Student: The target is a DUF1018 domain-containing protein from Phnomibacter, possibly just one domain. Its site spans several helices and nearby loops.

Target sequence: MATPPQKIDVILDILRITVRTFPHSPFAASLLQQYQERGFLTRKQLEGLMHKASKVHNMPEGKLATLQAIIQKMPVRQKSEAPVSAPIHEESLPVRIVIASILEKYPAHKRVLLFKAKYDTHTPLTKLELDELLRFYKLLVLKDSKP

Starting minibinder: SNNDEEIIAIAIFLLELQIKVRNGAGYDEIKSFANRIIRYLRRQGDDDDADDVSLEIKATDDADDLASFLMRLLRRKLRRLLS

Structure prediction before any mutation:
């Protein structure tokens, strides 16, 4: 058995309870992930955690008081390390959804069919092509949806 | 259907965000985009998610951190809608 830490991690306890209570909260999940990766949260992040945790019915009042005390001892600003992000620019699913939406209304649209062919051969769209696809959606689907 | 309209709306937000990140959008531009997402979420009745975006805006002053948060939120919502 590994030697446990000598002190109780109140921040981690509050994070676990909060995520358990709000399992679909992206804010709570992000704080837990960042805390597990870096071992700390910024003052502003802890203030946000305090706000979210205060909505948990069974949150021990002592834990919230301890969190408040931790926040008051912190410097006003603390630079955090950026978390490791998923690749933002490699999402094919949103592209496929938008292409399909346009082609459902305009199945013979040559430029969008070209984008579909690129997607079907696993060739990602360029930045300019993504801009163009978004413009086509706005022009052809949004403007045409209501006369 | 309403589910299809929501799927498309989330996909459009993801594409817009991807383009903004590739263009090097600063914090104020990403925050303005986040406020558009908040308004959409409140129209859909997703007040808990809208509140979470509001908390994240207050918790960070870094464009990359805010954009990464928005990507994770939107991707999670999209996956849930498609499941």

Tutor: All structures and binding changes here are computed, not observed. The binder's first helix lies against the target's Pro94, Val98 and Leu134, while its third and fourth meet Pro26 and Phe27. Each variant builds on the best design so far, the parent sequence. Substituted residues are always the binder's, and those they touch are the target's.

Student: Arg75 forms a salt bridge with Glu91. Is binding preserved, improved or reduced with valine in its place?

Tutor: Improved, in the prediction, so valine is kept. It packs against Glu91 without the bridge, and the binder's Gln18 gains a hydrogen bond to that residue's backbone. A smaller side chain may let the helices settle better.

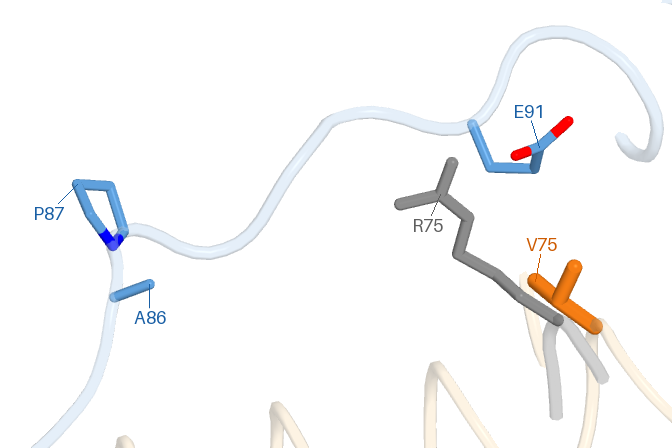
Valine (orange) in place of Arg75 (gray), with target residues Ala86, Pro87 and Glu91 in blue. Here and below, any dashes link polar atoms that lie close in one sampled model; only those that persist from model to model count as bonds in the text.

Student: Ile12 touches Val98, Leu134 and Tyr137; Asp52 bonds to Ser25, Phe27's backbone and Lys52. My colleague thinks tyrosine in place of Ile12, with leucine in place of Asp52, binds more poorly. Is that true?

Tutor: Yes, predicted binding is far worse, with no reliable pose. Tyrosine may crowd its site, and leucine cannot replace aspartate's polar bonds; either could be responsible.

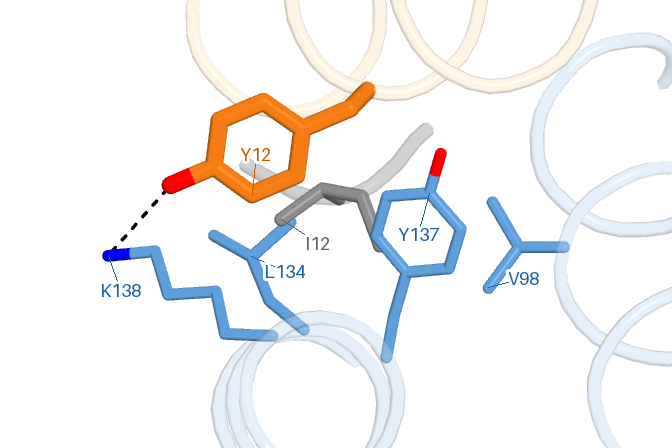
Tyrosine in place of Ile12, near Val98, Leu134 and Tyr137.

Student: Leu15 contacts Val95, Val98 and Leu134; Asp65 contacts Val84 and Ser85. Would glutamine in place of Leu15 and tyrosine in place of Asp65 hurt?

Tutor: Yes, they're predicted to hurt badly, leaving the placement uncertain. Burying polar glutamine among hydrophobic residues seems costly, though tyrosine may contribute.

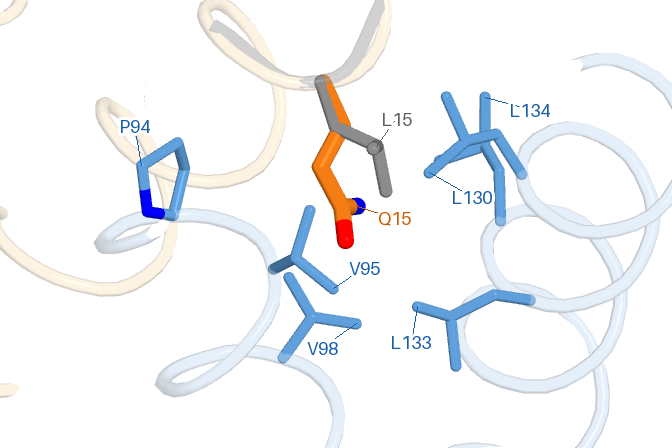
Glutamine in place of Leu15, overlaid on the parent's pose near Val95, Val98 and Leu134.

Student: Leu14 rests on Pro94, and Ala59 on Phe27 and Gln45. Is binding preserved with valine in place of Leu14 and arginine in place of Ala59?

Tutor: No, it's greatly reduced in the prediction, with no dependable arrangement. Arginine may not fit alanine's space, or valine may fall short of Pro94.

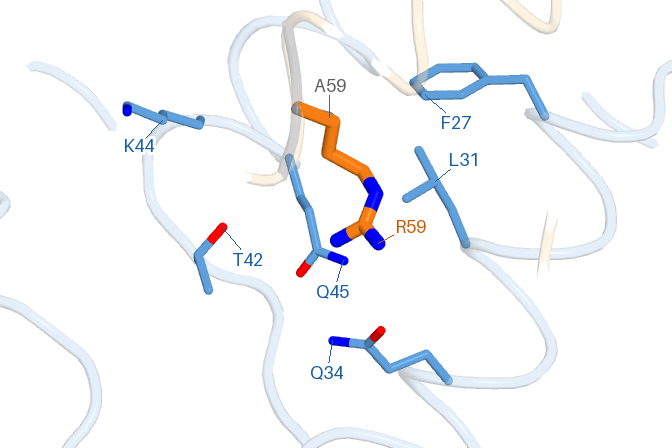
Arginine in place of Ala59, overlaid on the parent's pose near Phe27, Lys44 and Gln45.

Student: Gln18 hydrogen-bonds to Glu91's backbone. Which direction does binding move with methionine there?

Tutor: Nowhere; the prediction stays about flat, so glutamine remains. Methionine only grazes Glu91, Pro94, Val95 and Leu130, suggesting that bond is dispensable.

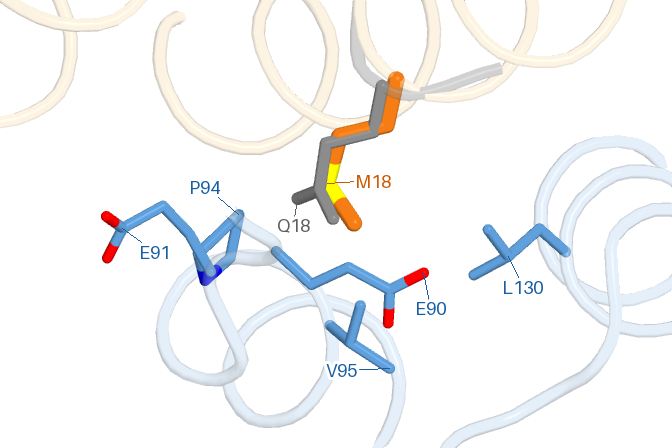
Methionine in place of Gln18, near Glu91, Pro94 and Leu130.

Student: Ile8 touches Ile97, Val98 and Tyr137, and Ala11 touches Pro94 and Ile97; Ile37 and Asp51 lack steady contacts. True or false: proline in place of Ile8, leucine in place of Ala11, valine in place of Ile37 and glutamate in place of Asp51 strengthen binding.

Tutor: True, predicted binding improves, and all four carry forward. Pro8 meets Leu142, Leu11 adds Val98 and Tyr137, and Val37 stays clear. The longer Glu51 reaches the target's His51, Lys52 and Lys55. Hydrophobic filling and charge pairing may both help.

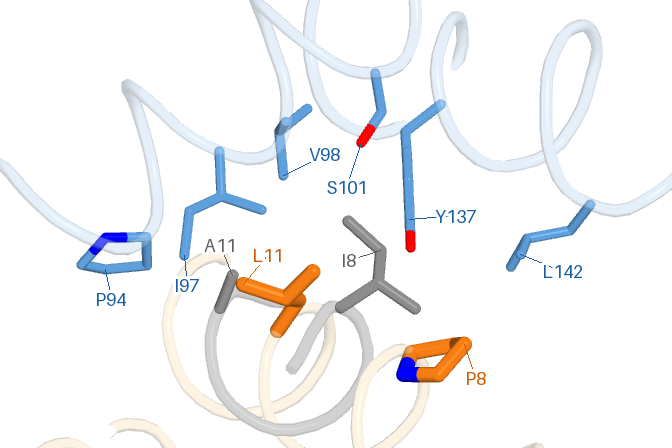
Leucine in place of Ala11 and proline in place of Ile8, near Ile97, Val98, Tyr137 and Leu142.

Student: Gln18 still bonds to Glu91, Asp49 grazes His24 and Pro26, and Leu55 touches Phe27 and His51. How does binding fare with arginine in place of Gln18, alanine in place of Asp49 and glutamine in place of Leu55?

Tutor: It's predicted to drop. Arg18 meets Leu130, Ala49 makes no lasting contact, and Gln55 hydrogen-bonds to His51 but leaves Phe27. That lost hydrophobic packing is one plausible cause.

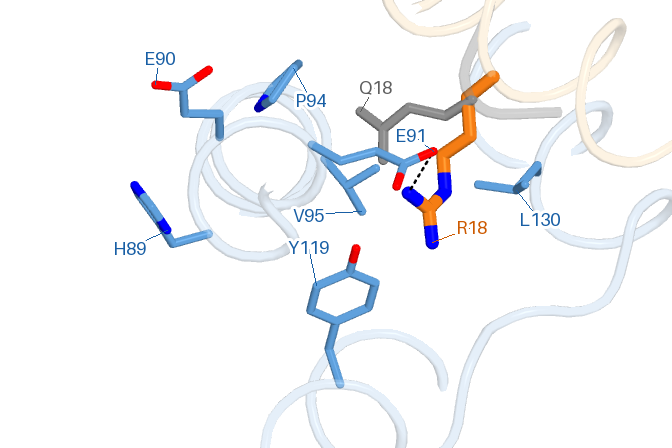
Arginine in place of Gln18, near Glu91 and Leu130.

Student: Arg76 hydrogen-bonds to His24's backbone. Is my colleague right that aspartate there binds more poorly?

Tutor: No, predicted binding is comparable, and the parent sequence stands. Aspartate loses the contact, but the binder's Arg80 now leans on His24, perhaps compensating.

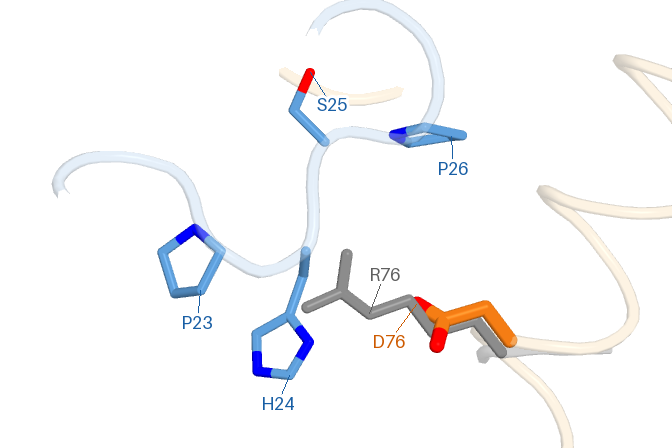
Aspartate in place of Arg76, near His24 and Pro26.

Student: Leu15 touches Pro94, Val95, Val98 and Leu134, Val21 nothing steadily, and Arg80 barely His24. Would methionine in place of Leu15, threonine in place of Val21 and lysine in place of Arg80 hurt?

Tutor: No, likely no real effect in the prediction, and none is kept. Thr21 meets Ile88, while Lys80 sits free. Met15 contacts Val95, Leu133 and Leu134, apparently preserving the hydrophobic fit.

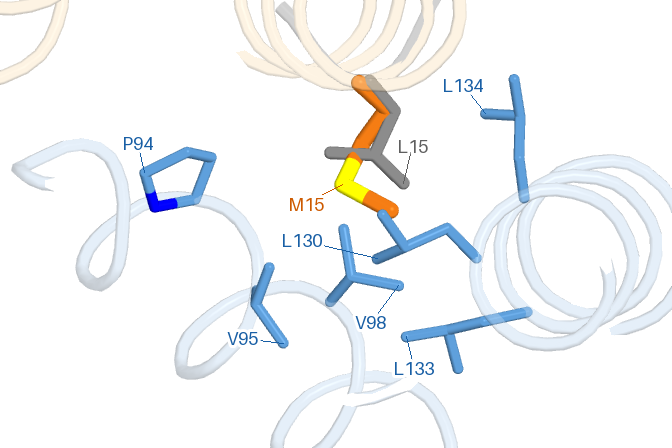
Methionine in place of Leu15, near Val95, Leu133 and Leu134.

Student: Leu82 brushes Ile97. Is binding preserved with phenylalanine there?

Tutor: Yes, essentially preserved, as modelled; leucine stays. The ring packs against Ile97, but this contact at the binder's tip seems to matter little.

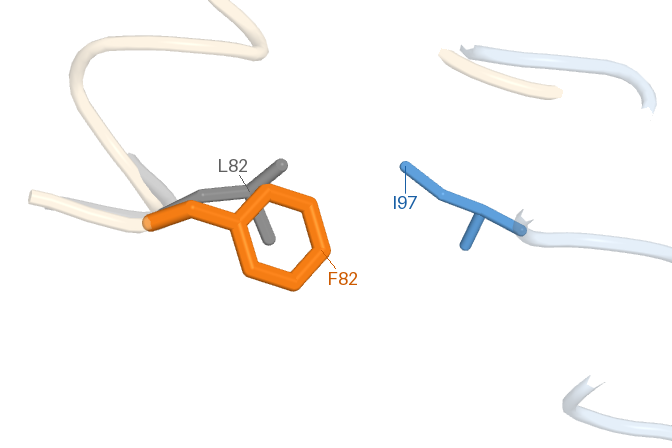
Phenylalanine in place of Leu82, beside Ile97.

Student: Asp65 touches Val84, and Arg76 bonds to His24. Which way does binding move with glutamate in place of Asp65 and glutamine in place of Arg76?

Tutor: Upward, by prediction, and both join the parent sequence. Glu65 skims Gln34 and Gln45, Gln76 skims His24 and Pro26, and the binder's Asn23 hydrogen-bonds to Lys127. These contacts don't clearly explain the gain.

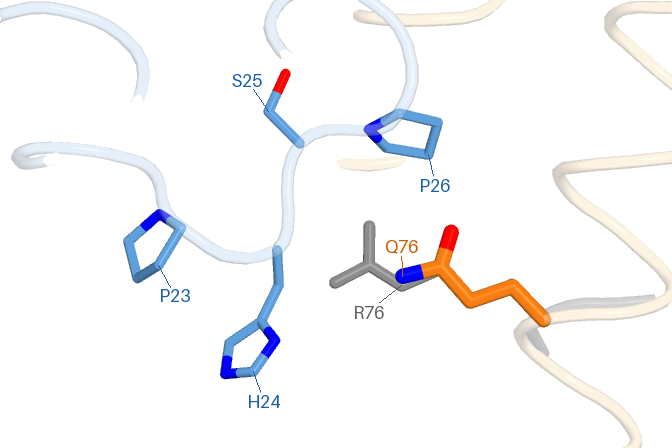
Glutamine in place of Arg76, near His24 and Pro26.

Student: Leu14 rests on Pro94; Asp49 grazes His24 and Pro26, and Lys58 grazes Lys44. True or false: phenylalanine in place of Leu14, with asparagine in place of both Asp49 and Lys58, strengthens binding.

Tutor: True, modelled binding improves, and all three are kept. Each retains its partners, while the binder's Val75 gains Pro94 and its Arg72 bonds to Ser30. An aromatic ring may suit Pro94, or removing positive charge near Lys44 may help.

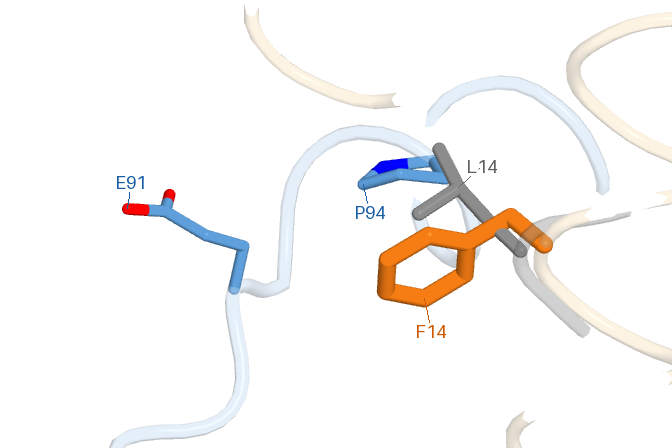
Phenylalanine in place of Leu14, near Glu91 and Pro94.

Student: Pro8 touches Leu142, Glu16 grazes Leu134 and Lys138, Asn23 bonds to Lys127, and Arg42 has no steady partner. Is binding preserved, improved or reduced with alanine in place of Pro8, lysine in place of Glu16, glycine in place of Asn23 and lysine in place of Arg42?

Tutor: Preserved, computationally, so the parent sequence continues. Ala8 keeps Leu142, Lys16 packs against Leu134 despite nearby Lys138, Gly23 loses the bond, and Lys42 stays clear. These positions seem tolerant.

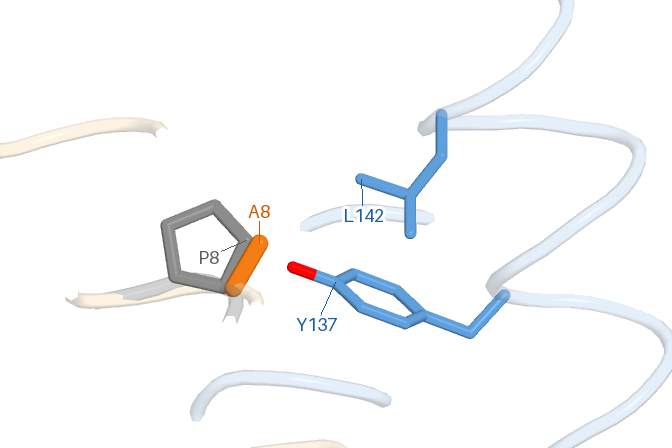
Alanine in place of Pro8, near Tyr137 and Leu142.

Student: Phe69 lies against Pro26 and Phe27; Asn58 grazes Lys44, and Gln76 His24 and Pro26. My colleague expects poorer binding with glutamine in place of Asn58, glutamate in place of Phe69 and aspartate in place of Gln76. Do you agree?

Tutor: Yes, predicted binding is much weaker. Gln58 and Asp76 remain marginal, while Glu69 trades its packing for a hydrogen bond to Ser30. Since aspartate at 76 was tolerated earlier, losing the ring is the likeliest cause.

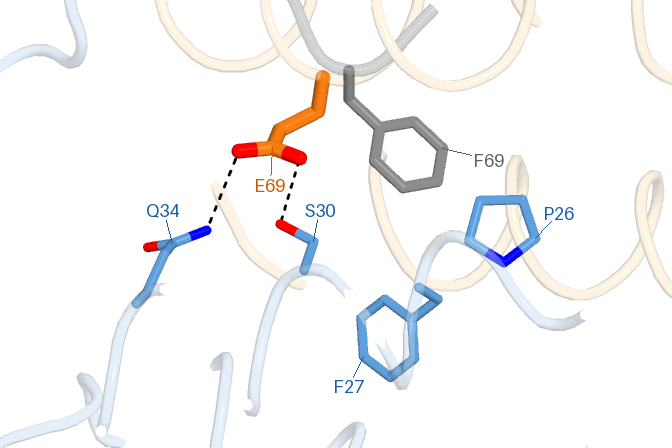
Glutamate in place of Phe69, near Pro26, Phe27 and Ser30.

Student: Leu55 touches Phe27 and His51. Would phenylalanine there hurt?

Tutor: Yes, it's predicted to hurt greatly. The ring adds Gly48, but the binder's Glu51 loses its bridge to Lys52, and its Asp52 stops packing against Ser25 and Pro26. The extra bulk probably displaces these neighbors.

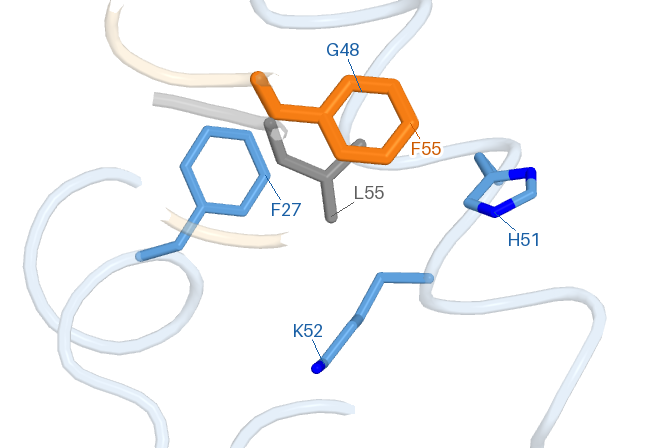
Phenylalanine in place of Leu55, near Phe27, Gly48 and His51.

Student: Phe69 covers Pro26 and Phe27, Val75 meets Glu91 and Pro94, and Gln76 skims His24 and Pro26. Is binding preserved with leucine in place of Phe69, isoleucine in place of Val75 and alanine in place of Gln76?

Tutor: No, it's predicted to fall. Leu69 and Ile75 keep the same partners, Ala76 loses contact, and the binder's Leu15 leaves Val95. Leucine may cover the patch less well than a ring, but the cause is unresolved.

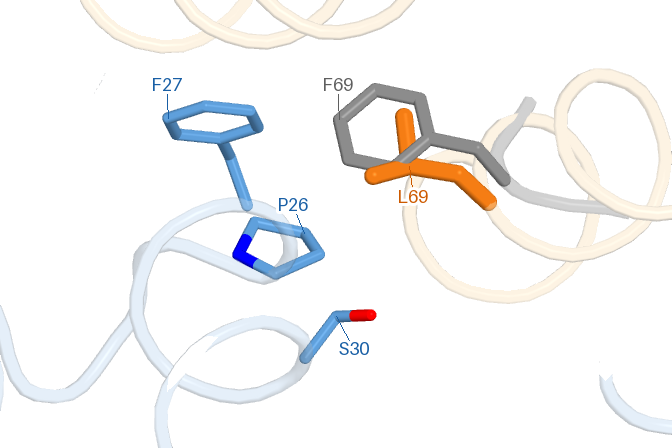
Leucine in place of Phe69, near Pro26 and Phe27.

Student: Which design is best overall?

Tutor: The variant that introduced Phe14, Asn49 and Asn58, with all earlier retained substitutions. Its predicted binding is far better than the starting design's, with a confidently modelled interface.

Final sequence: SNNDEEIPAILIFFLELQIKVRNGAGYDEIKSFANRVIRYLRRQGDDDNAEDVSLEINATDDADELASFLMRLLVQKLRRLLS

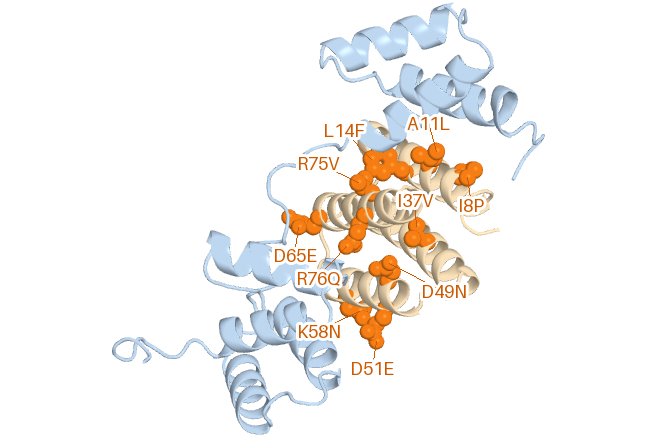
The final complex, with target pale blue, binder pale orange and changed side chains as orange spheres.

Student: What does this target want from a binder?

Tutor: The predictions favor hydrophobic side chains at binder positions 11, 12, 14 and 15, facing the target's Pro94, Val98 and Leu134, and compact valine at 75. Around the target's Phe27, they favor phenylalanine at 69, leucine at 55 and alanine at 59. Binder Glu51 and Asp52 suit the target's lysines, with Asp52 also bonding to Ser25.

They disfavor phenylalanine at 55. Less certainly, because these substitutions came in groups, avoid polar residues at 15, 55 and 69, bulk at 12 and 59, and losing Asp52.